# Nanobody variants against a tRNA sulfurtransferase THUMP domain

The target is the THUMP domain of tRNA sulfurtransferase from Pseudomonas aeruginosa.

Target sequence: REMIERLTCTPGIGHFLEVHEYPLGDFDDILAKCKAHFGDQLAGKTFAVRCKRAGKHAFTSMEVERYVGSGLRRECGAAGIDLKQPEVEVRMEIRLDRLFVIHRQ

Starting nanobody, numbered sequentially along the chain: QVQLVESGGGLVQPGGSLRLSCAASGFTFRTSFLIWVRQAPGKGPEWIAYIGLFEAMIRDDSTKGRFTISRDNAKNTLYLQMTSLKPEDTALYYCARLNSRTAEIDYRGPGTQVTVSS

Predicted complex (target, then binder):
């Protein structure tokens, strides 16, 4: 089940955010969702995974970021991880039992 | 079927050391979130250590600095290294798996007894 949400950007920026909502699965499922949405954008690019989290979970945002980052680096032909100035930001939010994958168009 | 089986308990003198093991089967261990819990006679259960995929936490009262949690994903085994043991550490020690979405225990082992006495 997906929901797409668009936010109007400030004039002059020229891009929108898309938000895809899923039930929260295990970390392999989270990685699969991120590959589906970002995989083609990552080839030859540096990237960083950013996860915001709300609720009580057995894991931390850093654990999600490291697991997904390692998987995307391994599987998507990325140039490498750059936490400071990534060319692609792989964004997600985890709220309670929901996963939101967020990317710009 | 999910199984968690502890070993390594026993009788030890004050100041001694023990390493507890928790052998896991029936689930994907490498992506699981695990804890050690102890229960002393006449007391409620007390969590003492947590380990996730990359991070670990020790409850920071009287056990911090003396206990270390670790995991070996190749052997599907969780460990608790205990040093400088005291009589108040006497308890049944068991490992448990957490539901990743709720952080509640969904499976636990039968436990291994640790007795610290002269």
């Amino acid at each position: 089940r997906e929901m797409i949400e668009r936010l109007t950007c400030t004039p002059g920026i020229g891009h929108f955010l898309e938000v895809h909502e899923y039930p929260l699965g295990d970390f392999d499922d989270i990685l699969a969702k991120c590959k589906a949405h970002f995989g083609d954008q990552l080839a030859g690019k540096t990237f960083a995974v950013r996860c915001k989290r709300a609720g009580k979970h057995a894991f931390t945002s850093m654990e999600v970021e490291r697991y997904v980052g390692s998987g995307l680096r391994r599987e998507c032909g990325a140039a490498g991880i750059d936490l400071k100035q990534p060319e692609v930001e792989v964004r997600m939010e985890i709220r309670l039992d929901r996963l939101f994958v967020i990317h710009r168009q | 079927q999910v199984q968690l089986v502890e070993s390594g308990g026993g009788l030890v003198q004050p100041g001694g050391s023990l390493r507890l093991s928790c052998a896991a089967s029936g689930f994907t261990f490498r992506t699981s979130f695990l804890i050690w819990v102890r229960q002393a006679p006449g007391k409620g259960p007390e969590w003492i250590a947590y380990i996730g995929l990359f991070e670990a936490m020790i409850r920071d009262d009287s056990t911090k600095g003396r206990f270390t949690i670790s995991r070996d994903n190749a052997k599907n085994t969780l460990y608790l290294q205990m040093t400088s043991l005291k009589p108040e550490d006497t308890a049944l020690y068991y490992c448990a798996r957490l539901n990743s979405r709720t952080a509640e225990i969904d499976y636990r082992g039968p436990g291994t007894q640790v007795t610290v006495s002269s």

None of these nanobodies has been made or assayed, so every structure and binding effect here is a prediction.

## The three CDR loops and target Leu24, Asp28 and Tyr67

What does R101K do in the binder's CDR3? Predicted binding is improved over the starting design, and this variant becomes the baseline for comparison. Arginine and lysine both rest against target Leu24 and hydrogen-bond to its backbone, so the contacts do not explain the gain.

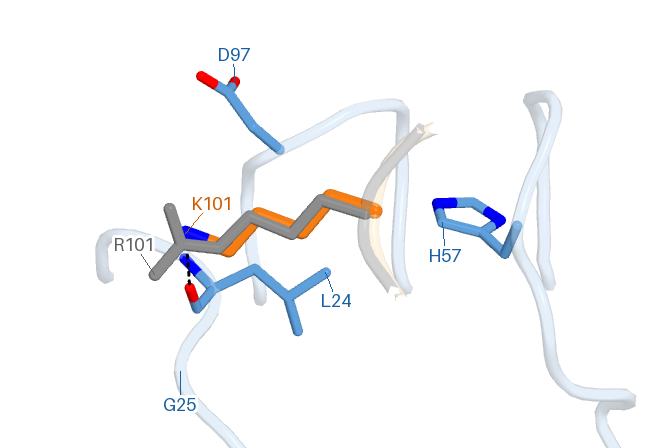
R101K beside target Leu24, Gly25, His57 and Asp97, with the old side chain gray, the new one orange and target residues blue. Dashes in these pictures mark polar contacts in a single prediction; the description keeps to bonds found in a majority of the models.

What comes of adding a hydroxyl in CDR2 with F54Y? The swap is predicted to strengthen binding and is carried forward with Lys101. Either ring lies against the target's helical residues Glu63, Arg66 and Tyr67. Phe54 makes a backbone hydrogen bond to Glu63, whereas Tyr54 bonds to the backbone of Tyr67. The benefit may come from securing the ring with a polar contact while preserving its packing.

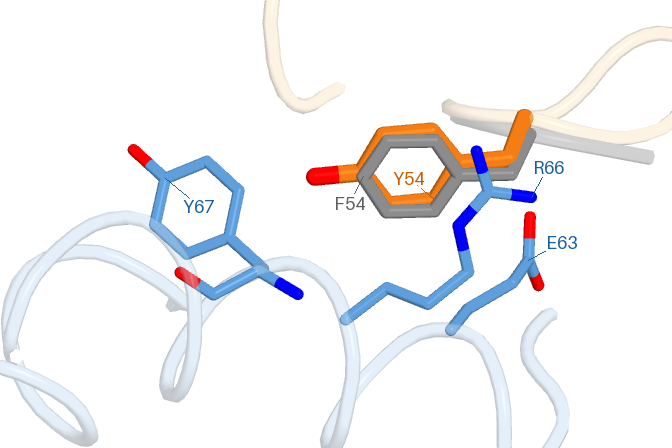
F54Y with target Glu63, Arg66 and Tyr67.

How does R30H fare in CDR1? It scores below the baseline, so Arg30 stays. The arginine forms a salt bridge with target Asp28 and a hydrogen bond to target Tyr67, while histidine only grazes them. Shorter and mostly uncharged at neutral pH, histidine probably lacks both the reach and the charge for this site.

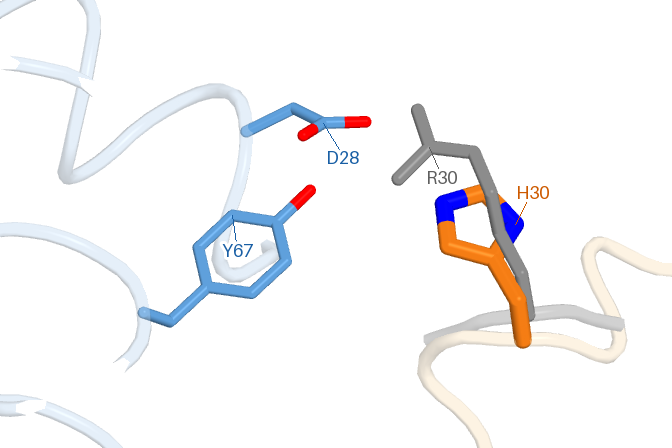
R30H with target Asp28 and Tyr67.

## Around target Ala58, Glu63 and Leu24

What happens when G52R gives a CDR2 glycine a long side chain? The variant is far less likely to bind, by the model, and is dropped. Gly52 makes only marginal contact with target Glu63, and the arginine variant cannot be placed reliably on the target. Although a nearby acid could attract arginine, there may be no room for it, or the loop may need a backbone shape that favors glycine.

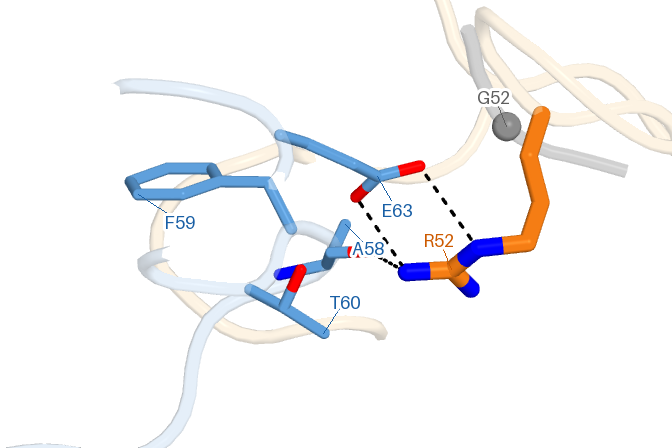
G52R with target Ala58, Phe59, Thr60 and Glu63.

What follows from F33A in CDR1? Predicted binding is sharply reduced, and Phe33 is kept. Its ring nestles against target Phe27, Ala58 and Phe59. The variant yields no trustworthy model of the complex, but a methyl group would plausibly leave much of this aromatic patch uncovered.

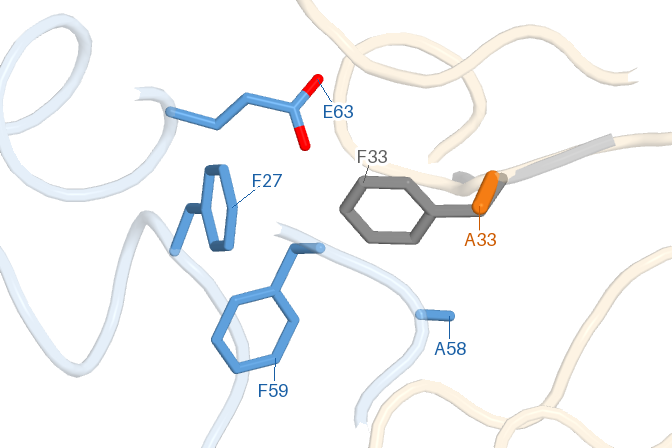
F33A with target Phe27, Ala58, Phe59 and Glu63.

What is the effect of Y50F in CDR2? It is predicted to weaken binding, so the baseline retains Tyr50. The tyrosine hydrogen-bonds to the backbone of target Ala58, while phenylalanine merely brushes that residue. Since the side chains differ only by a hydroxyl, the missing bond is the likely cost.

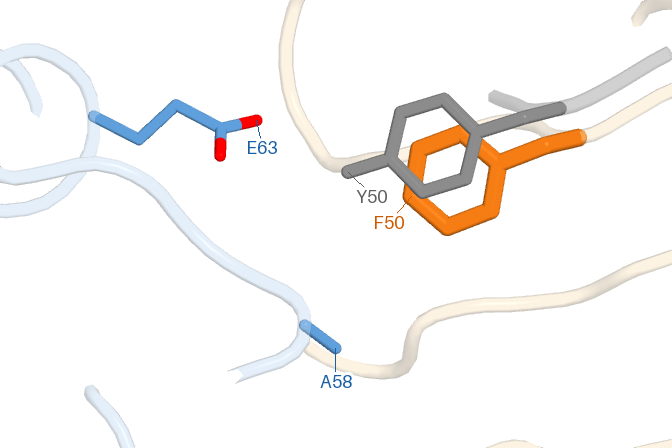
Y50F with target Ala58 and Glu63.

How does K101R, a return to the starting residue, perform with Tyr54 in place? It scores below the baseline, and Lys101 remains. Once again, both side chains touch target Leu24 and bond to its backbone. The preference for lysine thus holds with either ring at binder position 54, though the contacts give no reason for it.

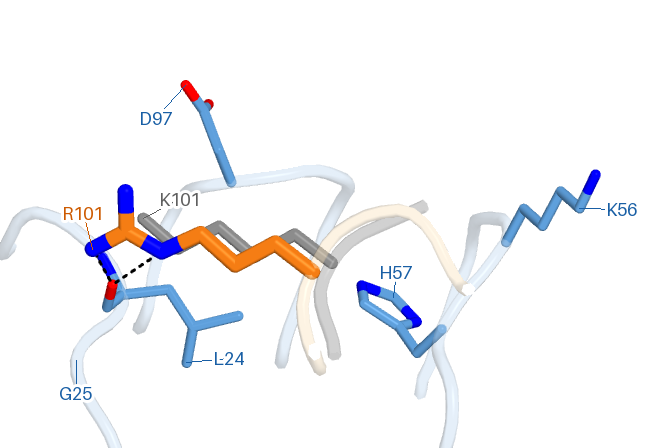
K101R with target Leu24, Gly25, Lys56, His57 and Asp97.

What does an aromatic ring do in CDR2 when introduced by L53Y? Predicted binding is reduced, and Leu53 stays. Both residues contact target Tyr67 and make a backbone hydrogen bond to target Glu63, but tyrosine loses leucine's contact with target Phe27.

The neighbors change too. Binder Glu55 gains a hydrogen bond to target Thr60 and a backbone hydrogen bond to Glu63, while binder Tyr54 loses its bond to the Tyr67 backbone. The larger ring may shift the loop into a poorer fit that the new bonds cannot offset.

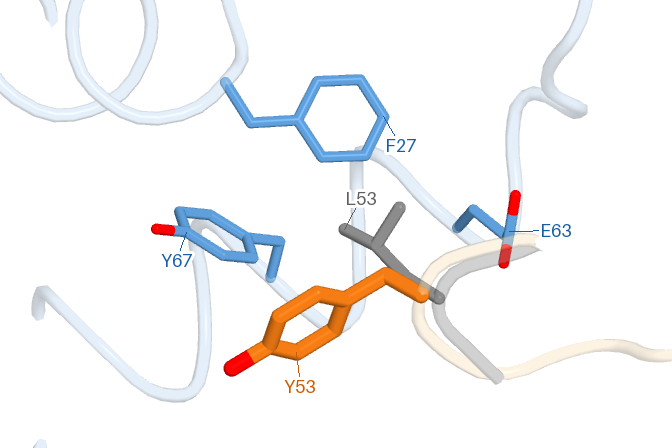
L53Y with target Phe27, Glu63 and Tyr67.

## The interface edges and the patch around target Phe27

What happens when T102G removes a CDR3 side chain? The variant scores far below the baseline and is set aside. Thr102 has only a glancing contact with target Lys56, too little to explain the loss, and the variant has no dependable bound structure. One possibility is that glycine loosens the loop that positions binder Ser100 and Lys101.

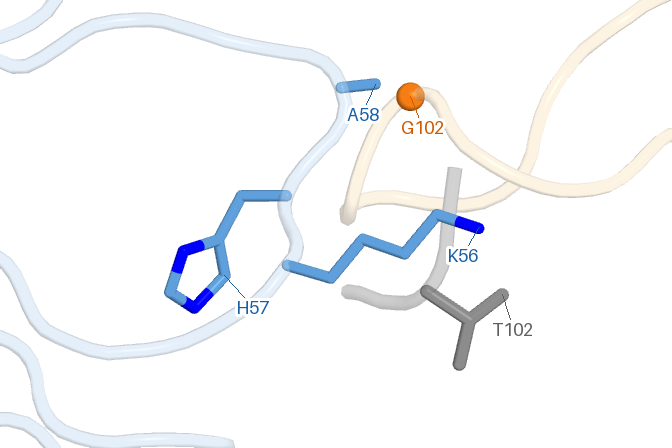
T102G laid onto the baseline's pose, with target Lys56, His57 and Ala58.

Does shortening a CDR2 acid with E55D matter? Predicted binding is essentially unchanged, and the baseline keeps Glu55. Both acids hold a negative charge near target Glu63, and aspartate also sits against that residue. Any repulsion between the like charges presumably persists.

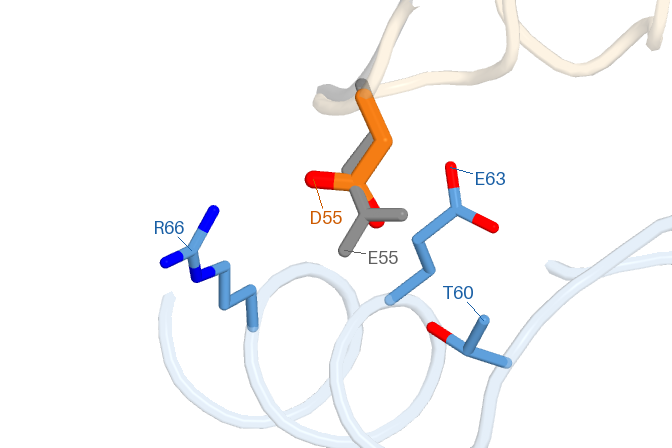
E55D with target Thr60, Glu63 and Arg66.

Where does T31I in CDR1 leave the design? It is far more likely to bind, by the model, and Ile31 joins Tyr54 and Lys101 in the baseline. Thr31 leans only on target Tyr67, whereas isoleucine keeps that contact and also reaches target Asp26, Phe27 and Asp28. Both side chains branch close to the backbone, but isoleucine is larger and nonpolar, so it probably fills the space by the target's aromatic rings more completely.

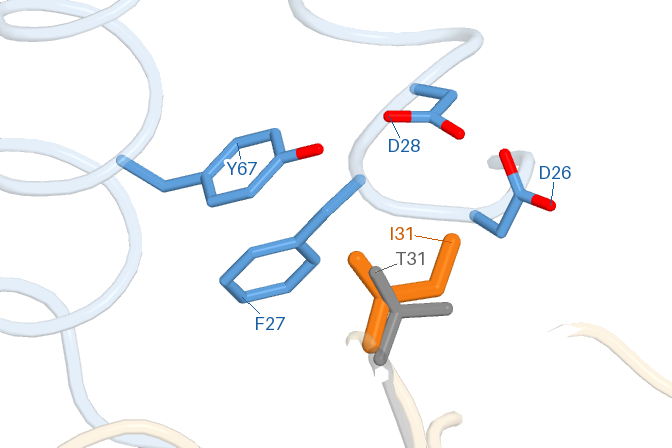
T31I with target Asp26, Phe27, Asp28 and Tyr67.

## The target's Lys56 loop and neighboring aromatic surface

What comes of moving a side-chain branch in CDR3 with L98I? The swap is predicted to weaken binding and is not kept. Leu98 fits against target Ala58, which isoleucine hardly reaches, and binder Leu53 also loses its backbone hydrogen bond to target Glu63. As the two side chains are isomers, shape appears to matter here beyond hydrophobicity.

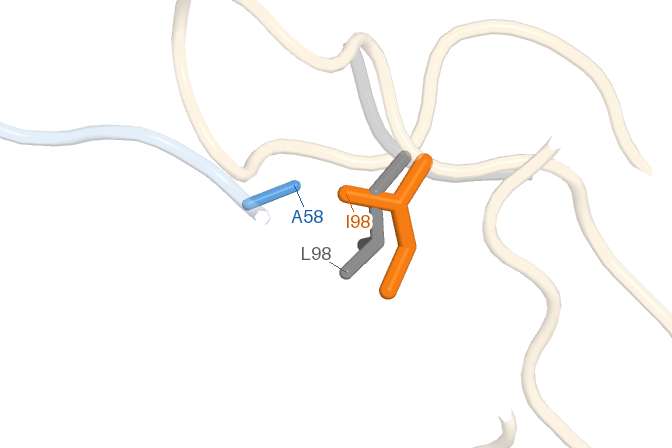
L98I with target Ala58.

How does a nonpolar residue fare in CDR3 with K101I? The variant scores about level with the baseline, which retains Lys101. Isoleucine gives up the packing and hydrogen bond at target Leu24 and settles against target Asp97 instead. The new contact may compensate for the old ones, or neither may contribute much. In either case, a positive charge seems dispensable here.

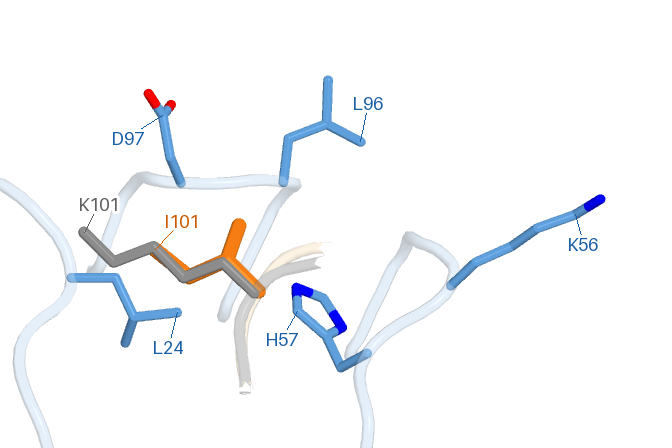
K101I with target Leu24, Lys56, His57, Leu96 and Asp97.

What does a longer, polar side chain do in CDR3 with A103Q? Predicted binding is reduced, so Ala103 stays. Alanine touches target Lys56, and glutamine keeps that contact while also meeting target His57 and hydrogen-bonding to its backbone. The added contacts do not explain the decline, though accommodating a larger side chain may cost more than they return.

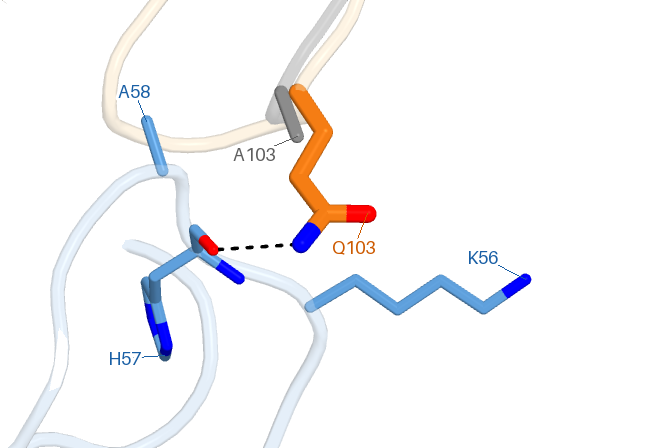
A103Q with target Lys56, His57 and Ala58.

What happens when L53K places a positive charge in CDR2? The variant is far less likely to bind, by the model, and is discarded. Leu53 lies against target Phe27 and Tyr67, with its backbone bonded to Glu63. The lysine variant's placement is too uncertain to assign contacts, but burying a charge by those rings would probably be costly. Taken with L53Y, this suggests a site suited to a medium-sized, nonpolar side chain.

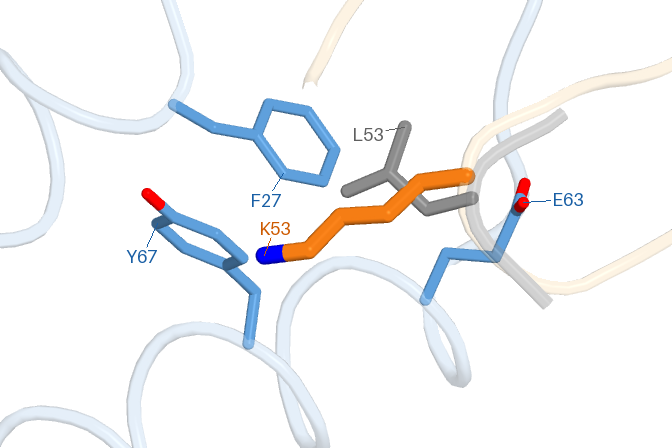
L53K laid onto the baseline's pose, with target Phe27, Glu63 and Tyr67.

How does A103V, a nonpolar enlargement in CDR3, compare? It scores below the baseline, and alanine is again retained. Valine adds contact with target His57 to the existing one with Lys56. Since polar and nonpolar replacements both lose despite touching more of the target, this position seems to favor a small residue.

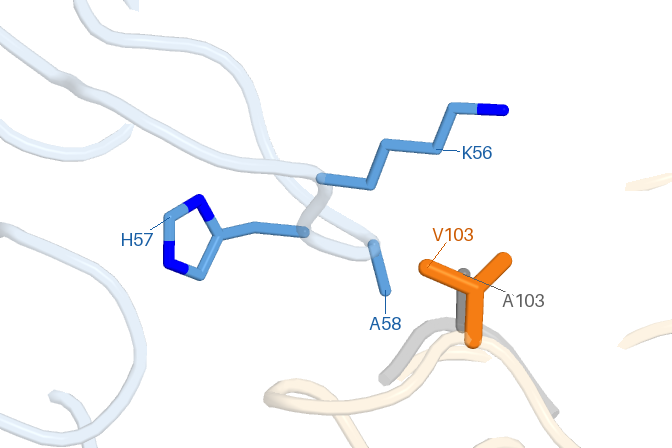
A103V with target Lys56, His57 and Ala58.

What results from exchanging a CDR1 ring for a flexible chain with F33M? The swap is predicted to weaken binding greatly, and Phe33 remains. No reliable complex emerges to show whether methionine reaches the ring's target partners, Phe27, Ala58 and Phe59. Alanine also fares very poorly here, which suggests that the flat aromatic shape matters as well as nonpolar character.

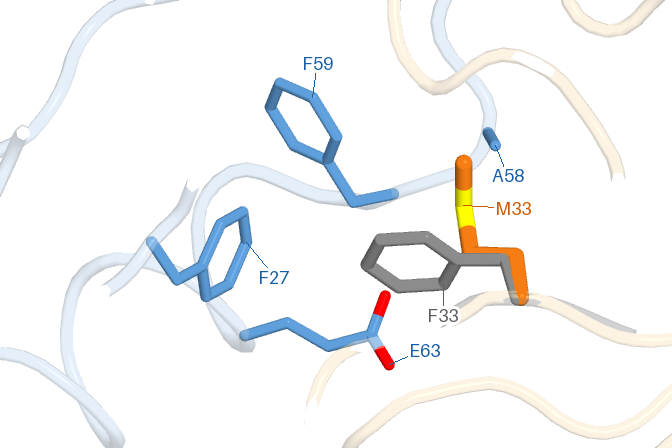
F33M laid onto the baseline's pose, with target Phe27, Ala58, Phe59 and Glu63.

## The whole interface

The best design in the series carries T31I, F54Y and R101K. It scores far above the starting nanobody, and its interface is predicted with moderate confidence.

Final sequence: QVQLVESGGGLVQPGGSLRLSCAASGFTFRISFLIWVRQAPGKGPEWIAYIGLYEAMIRDDSTKGRFTISRDNAKNTLYLQMTSLKPEDTALYYCARLNSKTAEIDYRGPGTQVTVSS

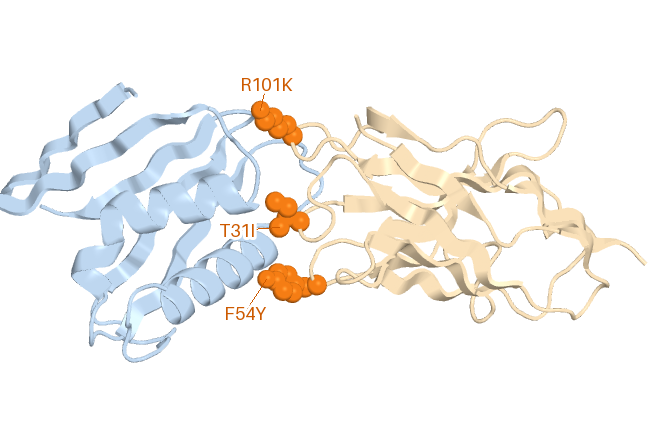
The final complex, with the target pale blue, the binder pale orange and the side chains that differ from the start as orange spheres.

The predictions favor a binder that covers target Phe27, Phe59 and Tyr67 with well-fitted hydrophobic side chains: isoleucine at binder position 31, phenylalanine at 33 and leucine at 53. Leucine is also preferred to isoleucine at 98, against target Ala58.

Around that core, they favor binder Arg30 for its salt bridge to target Asp28, and tyrosines at 50 and 54 for hydrogen bonds to the target backbone. Binder Ser100 pairs backbone to backbone with target Ala58, though no variant tests it. At binder position 101, lysine is preferred to arginine and isoleucine does about as well as lysine, while either acid serves at 55.

The swaps predicted to harm binding most are those that remove the ring at binder position 33, put lysine at 53, replace Gly52 with arginine or strip Thr102 to glycine. The predictions also argue against tyrosine at 53 and against enlarging Ala103, even where doing so adds contacts.